The binder covers a patch of the Sordariomycetes SSCRP protein where two features lie side by side: a loop presenting a histidine and a phenylalanine, and a stretch of short strands and loops offering valine side chains and open backbone. The binder is a nanobody (VHH), and it reaches this surface with both its CDR loops and its framework. All structures and binding outcomes here are computational predictions, and none has been tested experimentally.

Target sequence: MFFNSIATLAIFAVGALARDSLHFVNCGEGANGNPASDSVIVFCNDDSNCHFNPAPSNYCVVSSGGTLTTWERSGDCTFTTGVRVNWSIRTDARNQPDFSTVGSAGNGAQNFSCMKDNSPVMYVDSFGQACKSIYYCF

Starting nanobody: EVQLVESGGGLVQPGRSLTLSCAASGFTVSRYPTGWYRQAPGKQRELVAAIEGDGTTYADSVKGRFTISRDNAKNSIYLQMNSLRPEDTALYYCAALVYLGTYDLYWGQGTQVTVSS

Backbone model:
């Protein structure tokens, strides 16, 4: 019910200015491409400032070695800081409209609502791979 | 149309310096993340240096020797490479992450740097 409300527009605008976020990110094209392909969770202290290759403390590797994960499940990942993030994305999320709410995440201190992204290139990794945001959470 | 054109590569002796240039068109370099990557034969491409806003990032292997910079008047980015080593030999690429309706990654053609006696 979020696409037809002022709350949806406010969330979109506020999320762009100064809001903690998680992004579920696929770098590269997967197993038929570059073996450095990864799926990672990126934490952004300010979602508008997420364009740079994240420092090691700000990403968590969910899948590596050329394999991109299936995000449409429940899972968890522990950052190098010791912070554990858990998520749950509905199995049919790929079929939902862009920017619709499709799941949730938490890190023990914050709870996040997760939305389907439109796969923009969010940053470029240290191998020169386009890192695309598949889902984002506020 | 976004274009990135590298220049300044060449053959140099170890310990010498070289400056790479990347002339950009179709976007304003100060507004978007830009950087240098390199790829040696048989190796994976790797980040060398990146600049976004006032922030810079360097690969550990080049910290203290290489400097990325930007000239907004010439719409160009540069890589000053000092104390060059044979292991710096690679094809160097300029890259930019540019918003034109969505964010996309753009590459130049590359410029060869060869460091040898």
């Amino acid at each position: 019910m979020f696409f037809n409300s002022i709350a949806t527009l406010a969330i979109f605008a506020v999320g762009a200015l100064a809001r903690d976020s998680l992004h579920f990110v696929n770098c590269g094209e997967g197993a038929n491409g570059n073996p450095a392909s990864d799926s990672v969770i990126v934490f952004c202290n300010d979602d508008s400032n997420c364009h740079f290759n994240p420092a090691p403390s700000n990403y968590c590797v969910v899948s590596s070695g050329g394999t991109l994960t299936t995000w449409e499940r429940s899972g968890d990942c522990t950052f190098t800081t010791g912070v554990r993030v858990n998520w749950s994305i509905r199995t049919d999320a790929r079929n939902q409209p862009d920017f619709s709410t499709v799941g949730s995440a938490g890190n023990g201190a914050q709870n996040f609502s997760c939305m389907k992204d439109n796969s923009p290139v969010m940053y470029v990794d240290s191998f020169g791979q386009a890192c695309k945001s598949i889902y984002y959470c506020f | 149309e976004v274009q990135l054109v590298e220049s300044g590569g060449g053959l140099v002796q170890p310990g010498r310096s070289l400056t790479l240039s990347c002339a950009a068109s179709g976007f304003t370099v100060s507004r978007y993340p830009t950087g240098w990557y390199r790829q040696a034969p048989g190796k994976q491409r790797e980040l060398v240096a990146a600049i976004e806003g006032d922030g810079t990032t360097y690969a550990d292997s080049v910290k203290g020797r290489f400097t990325i910079s930007r000239d907004n008047a010439k719409n160009s980015i540069y890589l000053q490479m000092n104390s060059l080593r044979p292991e710096d030999t690679a094809l160097y690429y300029c890259a930019a992450l540019v918003y034109l309706g969505t964010y996309d990654l753009y590459w130049g053609q590359g410029t060869q740097v060869t460091v040898s006696s």

Residues are numbered sequentially along each chain, without an antibody numbering scheme. Mutations always refer to the binder, and each variant is built on and compared with the template, the best design up to that point.

In the starting model, the binder's CDR2 meets target His51 and Phe52, while CDR3 lies against target Val121, Val124 and Ala130. Framework residues Tyr37, Gln44, Arg45, Leu47 and Trp107 cover the target from Val124 to Gly128.

The first variant combines p.Ala50Phe and p.Glu52Asn in CDR2. Binder Ala50 rests against target Phe52, and binder Glu52 against target His51 and Phe52. The calculation strongly disfavors the pair. No reliable bound arrangement emerges, so there are no new contacts to read. A phenyl ring may not fit where a methyl group meets the target, though the loss of the glutamate could also matter.

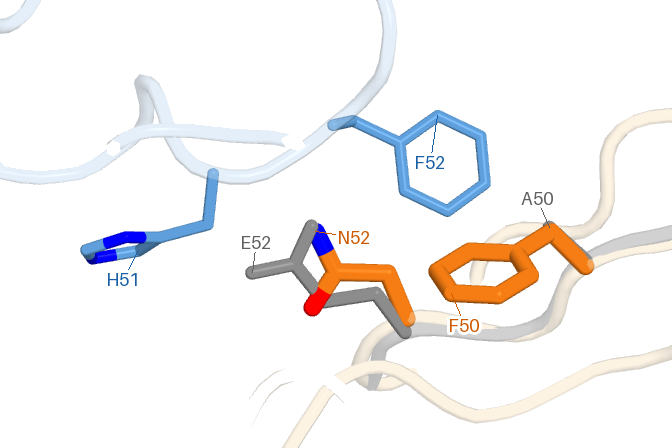
The p.Ala50Phe and p.Glu52Asn mutations are overlaid on the template pose near target His51 and Phe52, with old side chains gray, new ones orange and target residues blue. The close-ups each come from a single predicted structure, whose polar contacts are dashed; the description keeps to bonds found in a majority of the models.

Next, p.Ala50Gly removes that methyl group, while p.Gly55Glu adds a side chain at a CDR2 position that only grazes target Phe52. By the model, this variant is about as likely to bind as the template, which is kept. Neither new residue holds a steady contact, and binder Glu52 no longer leans on target His51. The alanine's contact seems dispensable, unless the two mutations offset each other.

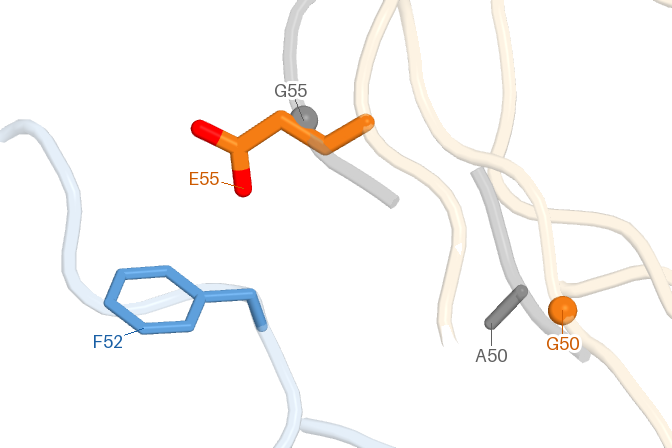
The p.Ala50Gly and p.Gly55Glu mutations are shown with target Phe52.

In CDR3, p.Leu97Ile reshapes a side chain that touches target Val121. The calculation favors it, and it becomes the template. Ile97 keeps that contact and adds target Phe52, Tyr123 and Val124. Elsewhere, binder Tyr37 trades target Phe127 for Phe52, binder Tyr103 gains target Pro120, and binder Arg45 loses its hydrogen bond to the backbone of target Gly128. The two isomers are equal in size, so branching nearer the backbone probably fits this hydrophobic surface better in the present setting.

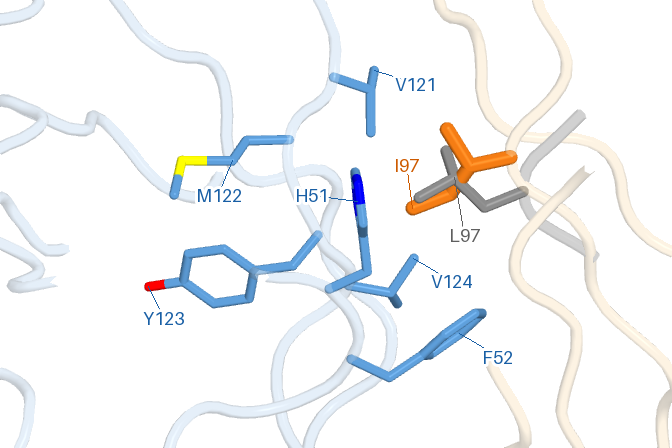
The p.Leu97Ile mutation is shown with target His51, Phe52 and Val121 through Val124.

Two arginines enter with p.Glu52Arg and p.Tyr103Arg. In the new template, binder Glu52 hydrogen-bonds to target His51, while Tyr103 of CDR3 lies on target Pro120 and pairs its backbone with that of target Val121. This variant is far less likely to bind, by the model, and finds no dependable placement. Arginine cannot accept a hydrogen bond as glutamate does, and it lacks tyrosine's ring; either difference could be responsible.

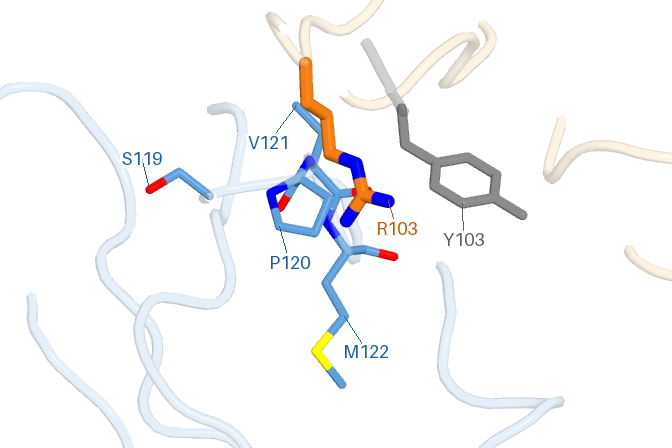
The p.Tyr103Arg mutation is overlaid on the template pose beside target Ser119 through Met122.

The single mutation p.Ile97Met replaces the side chain that touches target Phe52, Val121, Tyr123 and Val124. It is strongly disfavored by the calculation, which cannot settle on a complex. Methionine is also hydrophobic, but it is longer, unbranched and more flexible, which suggests that this site depends on shape as well as on nonpolar character.

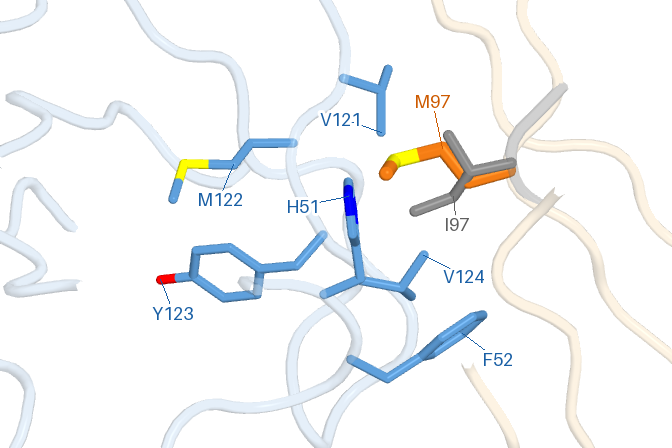
The p.Ile97Met mutation is overlaid on the template pose among target His51, Phe52 and Val121 through Val124.

Another variant pairs p.Ala50Leu, at the contact with target Phe52, and p.Thr102Tyr, where CDR3 brushes target Asn118 and Pro120. The model rates it much less likely to bind and leaves its position on the target uncertain. Both mutations add bulk, so crowding at either site is plausible.

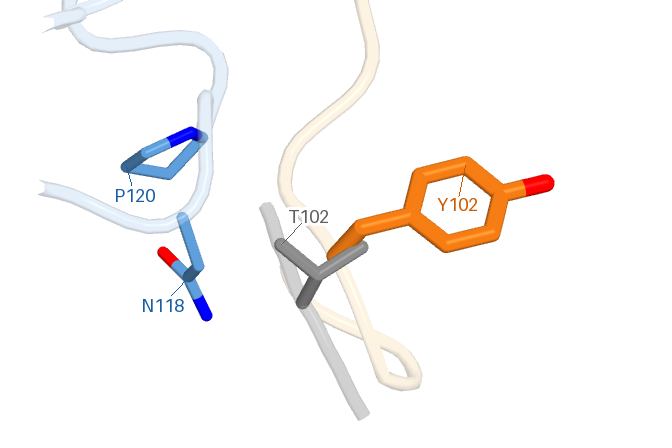
The p.Thr102Tyr mutation is overlaid on the template pose near target Asn118 and Pro120.

With p.Thr57Met and p.Leu105Tyr, the changes fall on a CDR2 threonine with no lasting target contact and a CDR3 leucine seated on target Val124 and Ala130. The calculation heavily disfavors the combination and yields no trustworthy complex. A larger ring with a polar tip may suit those small nonpolar partners poorly, but the methionine's share is unknown.

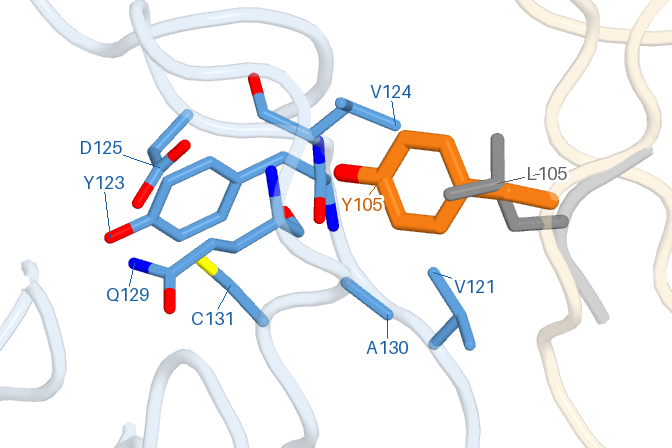
The p.Leu105Tyr mutation is overlaid on the template pose with target residues including Val121, Val124 and Ala130.

At the base of CDR3, p.Ala95Phe alters a residue that scarcely reaches target Phe52. Binding becomes far less likely, by the model, and no well-defined interface remains. The alanine has little target contact to lose, so the likelier cause is a lack of room for the ring, either against the target or among the binder's own side chains.

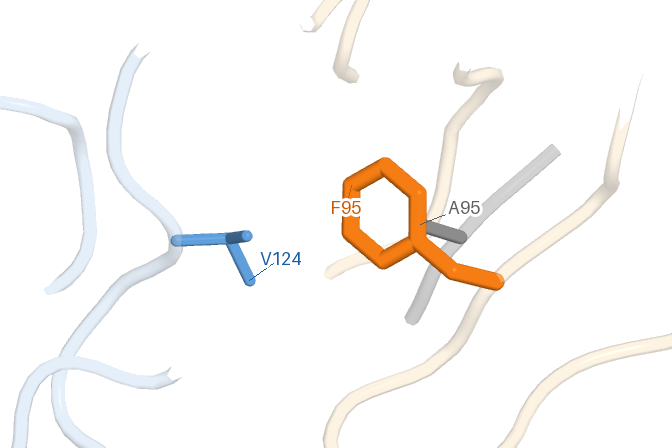
The p.Ala95Phe mutation is shown with target Val124.

The mutation p.Ile97Tyr puts an aromatic ring where isoleucine meets target Phe52, Val121, Tyr123 and Val124. The calculation disfavors it by a wide margin, with no convincing binding mode. Taken with the methionine variant, this suggests a space suited to a compact, branched aliphatic side chain.

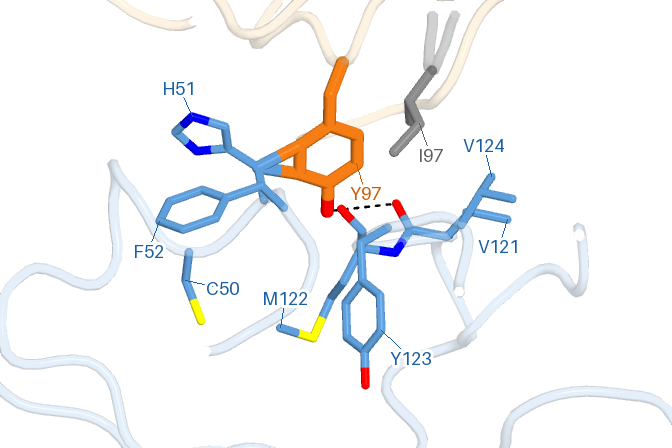
The p.Ile97Tyr mutation is shown with target Cys50 through Phe52 and Val121 through Val124.

Back in CDR2, p.Gly55Glu and p.Thr57Gln change two residues that make no steady contact in the template. This variant is more likely to bind, by the model, and both mutations are carried forward. Glu55 and Gln57 each lie against target Phe52, and Gln57 also hydrogen-bonds to the backbone of target Asn53, while binder Tyr37 lets go of target Phe52. The longer side chains probably help by laying their methylene groups on the ring while leaving their polar ends free. Neither is tested alone, so the gain belongs to the pair.

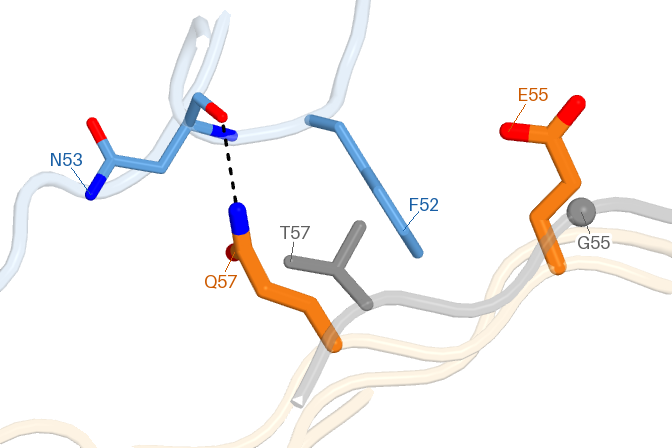
The p.Gly55Glu and p.Thr57Gln mutations are shown with target Phe52 and Asn53.

The next variant joins p.Pro33Trp in CDR1 with p.Glu55Arg. Binder Pro33 only skims target His51, and Glu55 rests on target Phe52. The calculation favors this pair, which becomes the template. Trp33 covers target His51, Phe52 and Val124, bridging loop and strand. Arg55 keeps the contact with target Phe52 and hydrogen-bonds to both the side chain and the backbone of target Asn49. The broad indole plausibly buries surface that proline leaves open, and arginine brings hydrogen-bond donors on a long arm, so both may contribute.

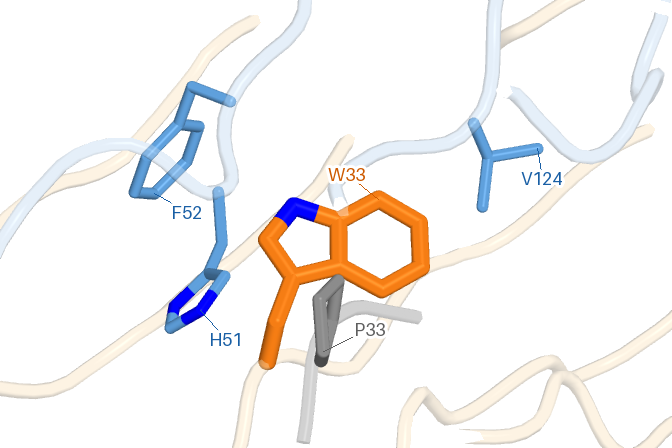
The p.Pro33Trp mutation is shown with target His51, Phe52 and Val124.

Now p.Tyr103Arg appears alone, replacing the tyrosine that lies on target Pro120 and bonds through its backbone to target Val121. By the model, the variant is far less likely to bind. Arg103 retains the backbone pairing, touches target His51 and adds hydrogen bonds to the backbone of target Val121 and Met122, but the nanobody shifts. Binder Trp33 loses target His51, binder Ala50 loses target Phe52, and binder Arg55 loses its bond to the backbone of target Asn49. The local gains apparently cost the binder part of its hold on the loop.

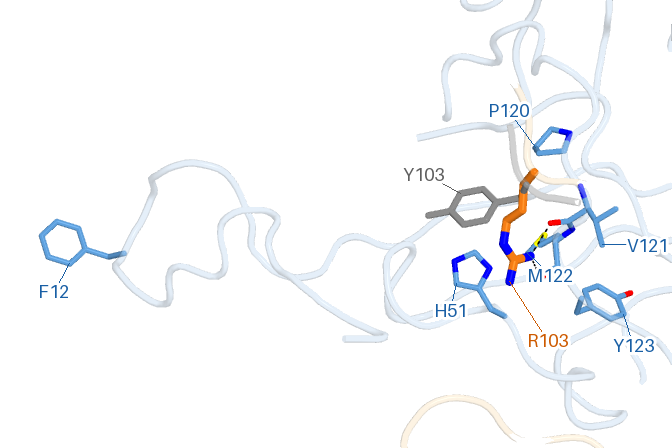
The p.Tyr103Arg mutation is shown with target Phe12, His51 and Pro120 through Tyr123.

With p.Trp33Tyr, a smaller aromatic replaces the indole that spans target His51, Phe52 and Val124. The calculation disfavors the change. Tyr33 still touches the two loop residues but misses the valine. Binder Tyr37 also loses its hydrogen bond to the backbone of target Asp125, although binder Tyr103 gains target His51. Tryptophan's advantage probably lies in reaching both parts of the site.

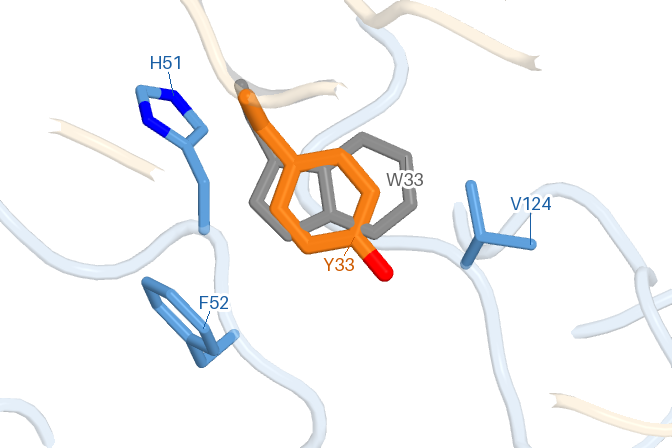
The p.Trp33Tyr mutation is shown with target His51, Phe52 and Val124.

The pair p.Ala50Trp and p.Tyr99Val changes the alanine against target Phe52 and a CDR3 tyrosine in faint contact with Thr8, on a target helix. The model finds binding much less likely and cannot place the nanobody with confidence. This is consistent with limited room at binder position 50, though the valine may play a part.

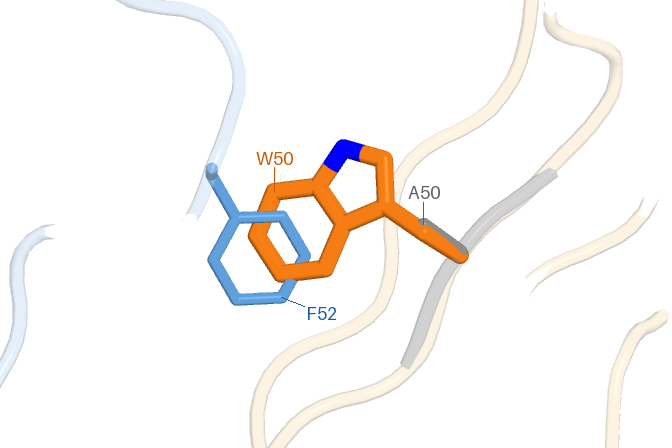
The p.Ala50Trp mutation is overlaid on the template pose beside target Phe52.

Within CDR3, p.Ile97Phe comes with p.Tyr103Gly. In this template Ile97 touches target Val121, Tyr123 and Val124, and Tyr103 engages target Pro120 and Val121. The variant is strongly disfavored by the calculation, and its interface is unresolved. Phenylalanine may crowd the strand, while glycine removes a ring and may loosen the backbone that pairs with the target.

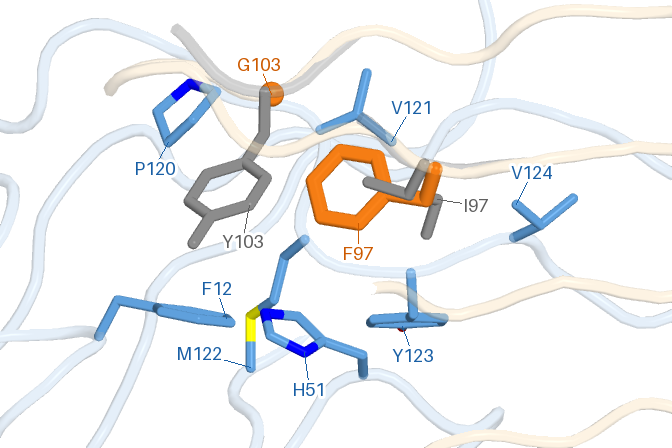
The p.Ile97Phe and p.Tyr103Gly mutations are overlaid on the template pose with target residues including His51 and Pro120 through Val124.

Next, p.Ala50Phe at the contact with target Phe52 is combined with p.Thr102Ser, which trims a residue just within reach of target Asn118 and Pro120. It is far less likely to bind, by the model, and gives no reliable complex. The serine is a mild change at the rim, so suspicion falls on the phenylalanine. Every variant with a bulky residue at binder position 50 fares badly, although each carries a second mutation.

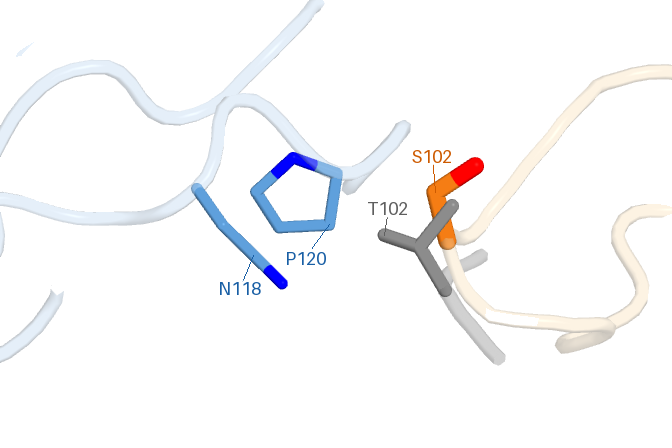
The p.Thr102Ser mutation is overlaid on the template pose near target Asn118 and Pro120.

The mutations p.Tyr99Pro and p.Leu105Val alter the tyrosine that grazes target Thr8 and the leucine that now covers target Val121, Val124 and Ala130. The calculation disfavors them. Pro99 makes no steady contact, and Val105 keeps both valines but falls short of the alanine. Binder Tyr103 loses its backbone bond to target Val121, while binder Gln57 gains packing against target Asn53. Shorter reach at position 105, a CDR3 backbone bent by proline, or both could explain the result.

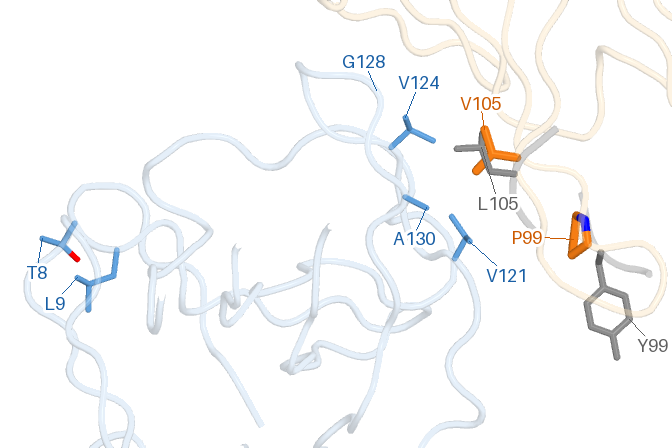
The p.Tyr99Pro and p.Leu105Val mutations are shown with target residues including Thr8, Val121, Val124 and Ala130.

In another CDR3 variant, p.Ile97Leu restores leucine against target Val121, Tyr123 and Val124, and p.Asp104Glu lengthens a residue that hardly meets target Val121. The calculation neither favors nor disfavors it, and the template stays. Leu97 exchanges target Val124 for His51, and Glu104 remains peripheral. Binder Tyr103 moves from target Pro120 to His51, and binder Arg55 loses its bond to the backbone of target Asn49. The contacts do not settle why leucine now keeps pace with isoleucine; binder Trp33 may cover the valine well enough, or the glutamate may compensate.

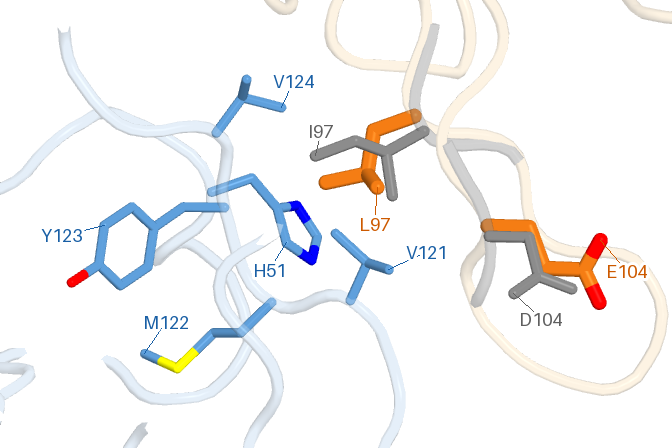
The p.Ile97Leu and p.Asp104Glu mutations are shown with target His51 and Val121 through Val124.

The best design of the series carries p.Pro33Trp, p.Gly55Arg, p.Thr57Gln and p.Leu97Ile. By the model, it is far more likely to bind than the starting nanobody, and its interface is predicted with confidence.

Final nanobody: EVQLVESGGGLVQPGRSLTLSCAASGFTVSRYWTGWYRQAPGKQRELVAAIEGDRTQYADSVKGRFTISRDNAKNSIYLQMNSLRPEDTALYYCAAIVYLGTYDLYWGQGTQVTVSS

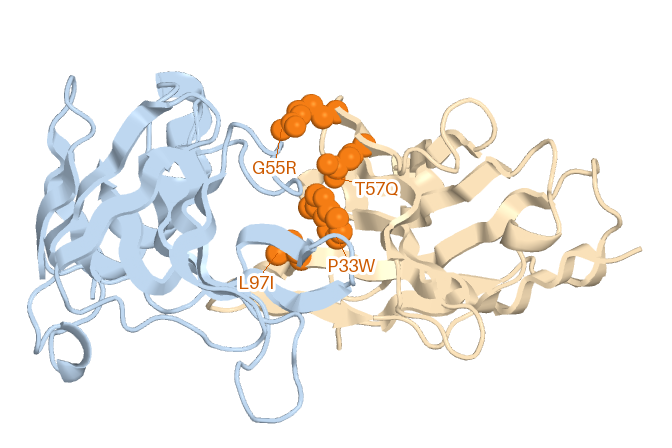
The whole final complex is shown with the target pale blue, the binder pale orange and the side chains that differ from the start as orange spheres.

The predictions favor a binder that surrounds target His51 and Phe52 while staying seated on the target stretch from Pro120 to Ala130. Tryptophan at binder position 33 links the two regions better than tyrosine does. Around the loop, the favored design uses long polar side chains that both touch target Phe52 and form hydrogen bonds: binder Glu52 to target His51, Arg55 to target Asn49, and Gln57 to target Asn53.

Along the strands, the predictions favor a branched aliphatic residue at binder position 97, either isoleucine or, in some settings, leucine, together with leucine at 105 and tyrosine at 103, whose backbone pairs with target Val121. Framework Tyr37, Gln44, Leu47 and Trp107 complete the modeled interface over target Val124 to Gly128, though no variant tests them.

The calculations argue against methionine or aromatic rings at binder position 97, phenylalanine at 95, arginine at 103 and, on the evidence of paired mutations, bulky side chains in place of alanine at 50. Added size and extra hydrogen bonds appear to help only where they reach open target surface without displacing the rest of the binder.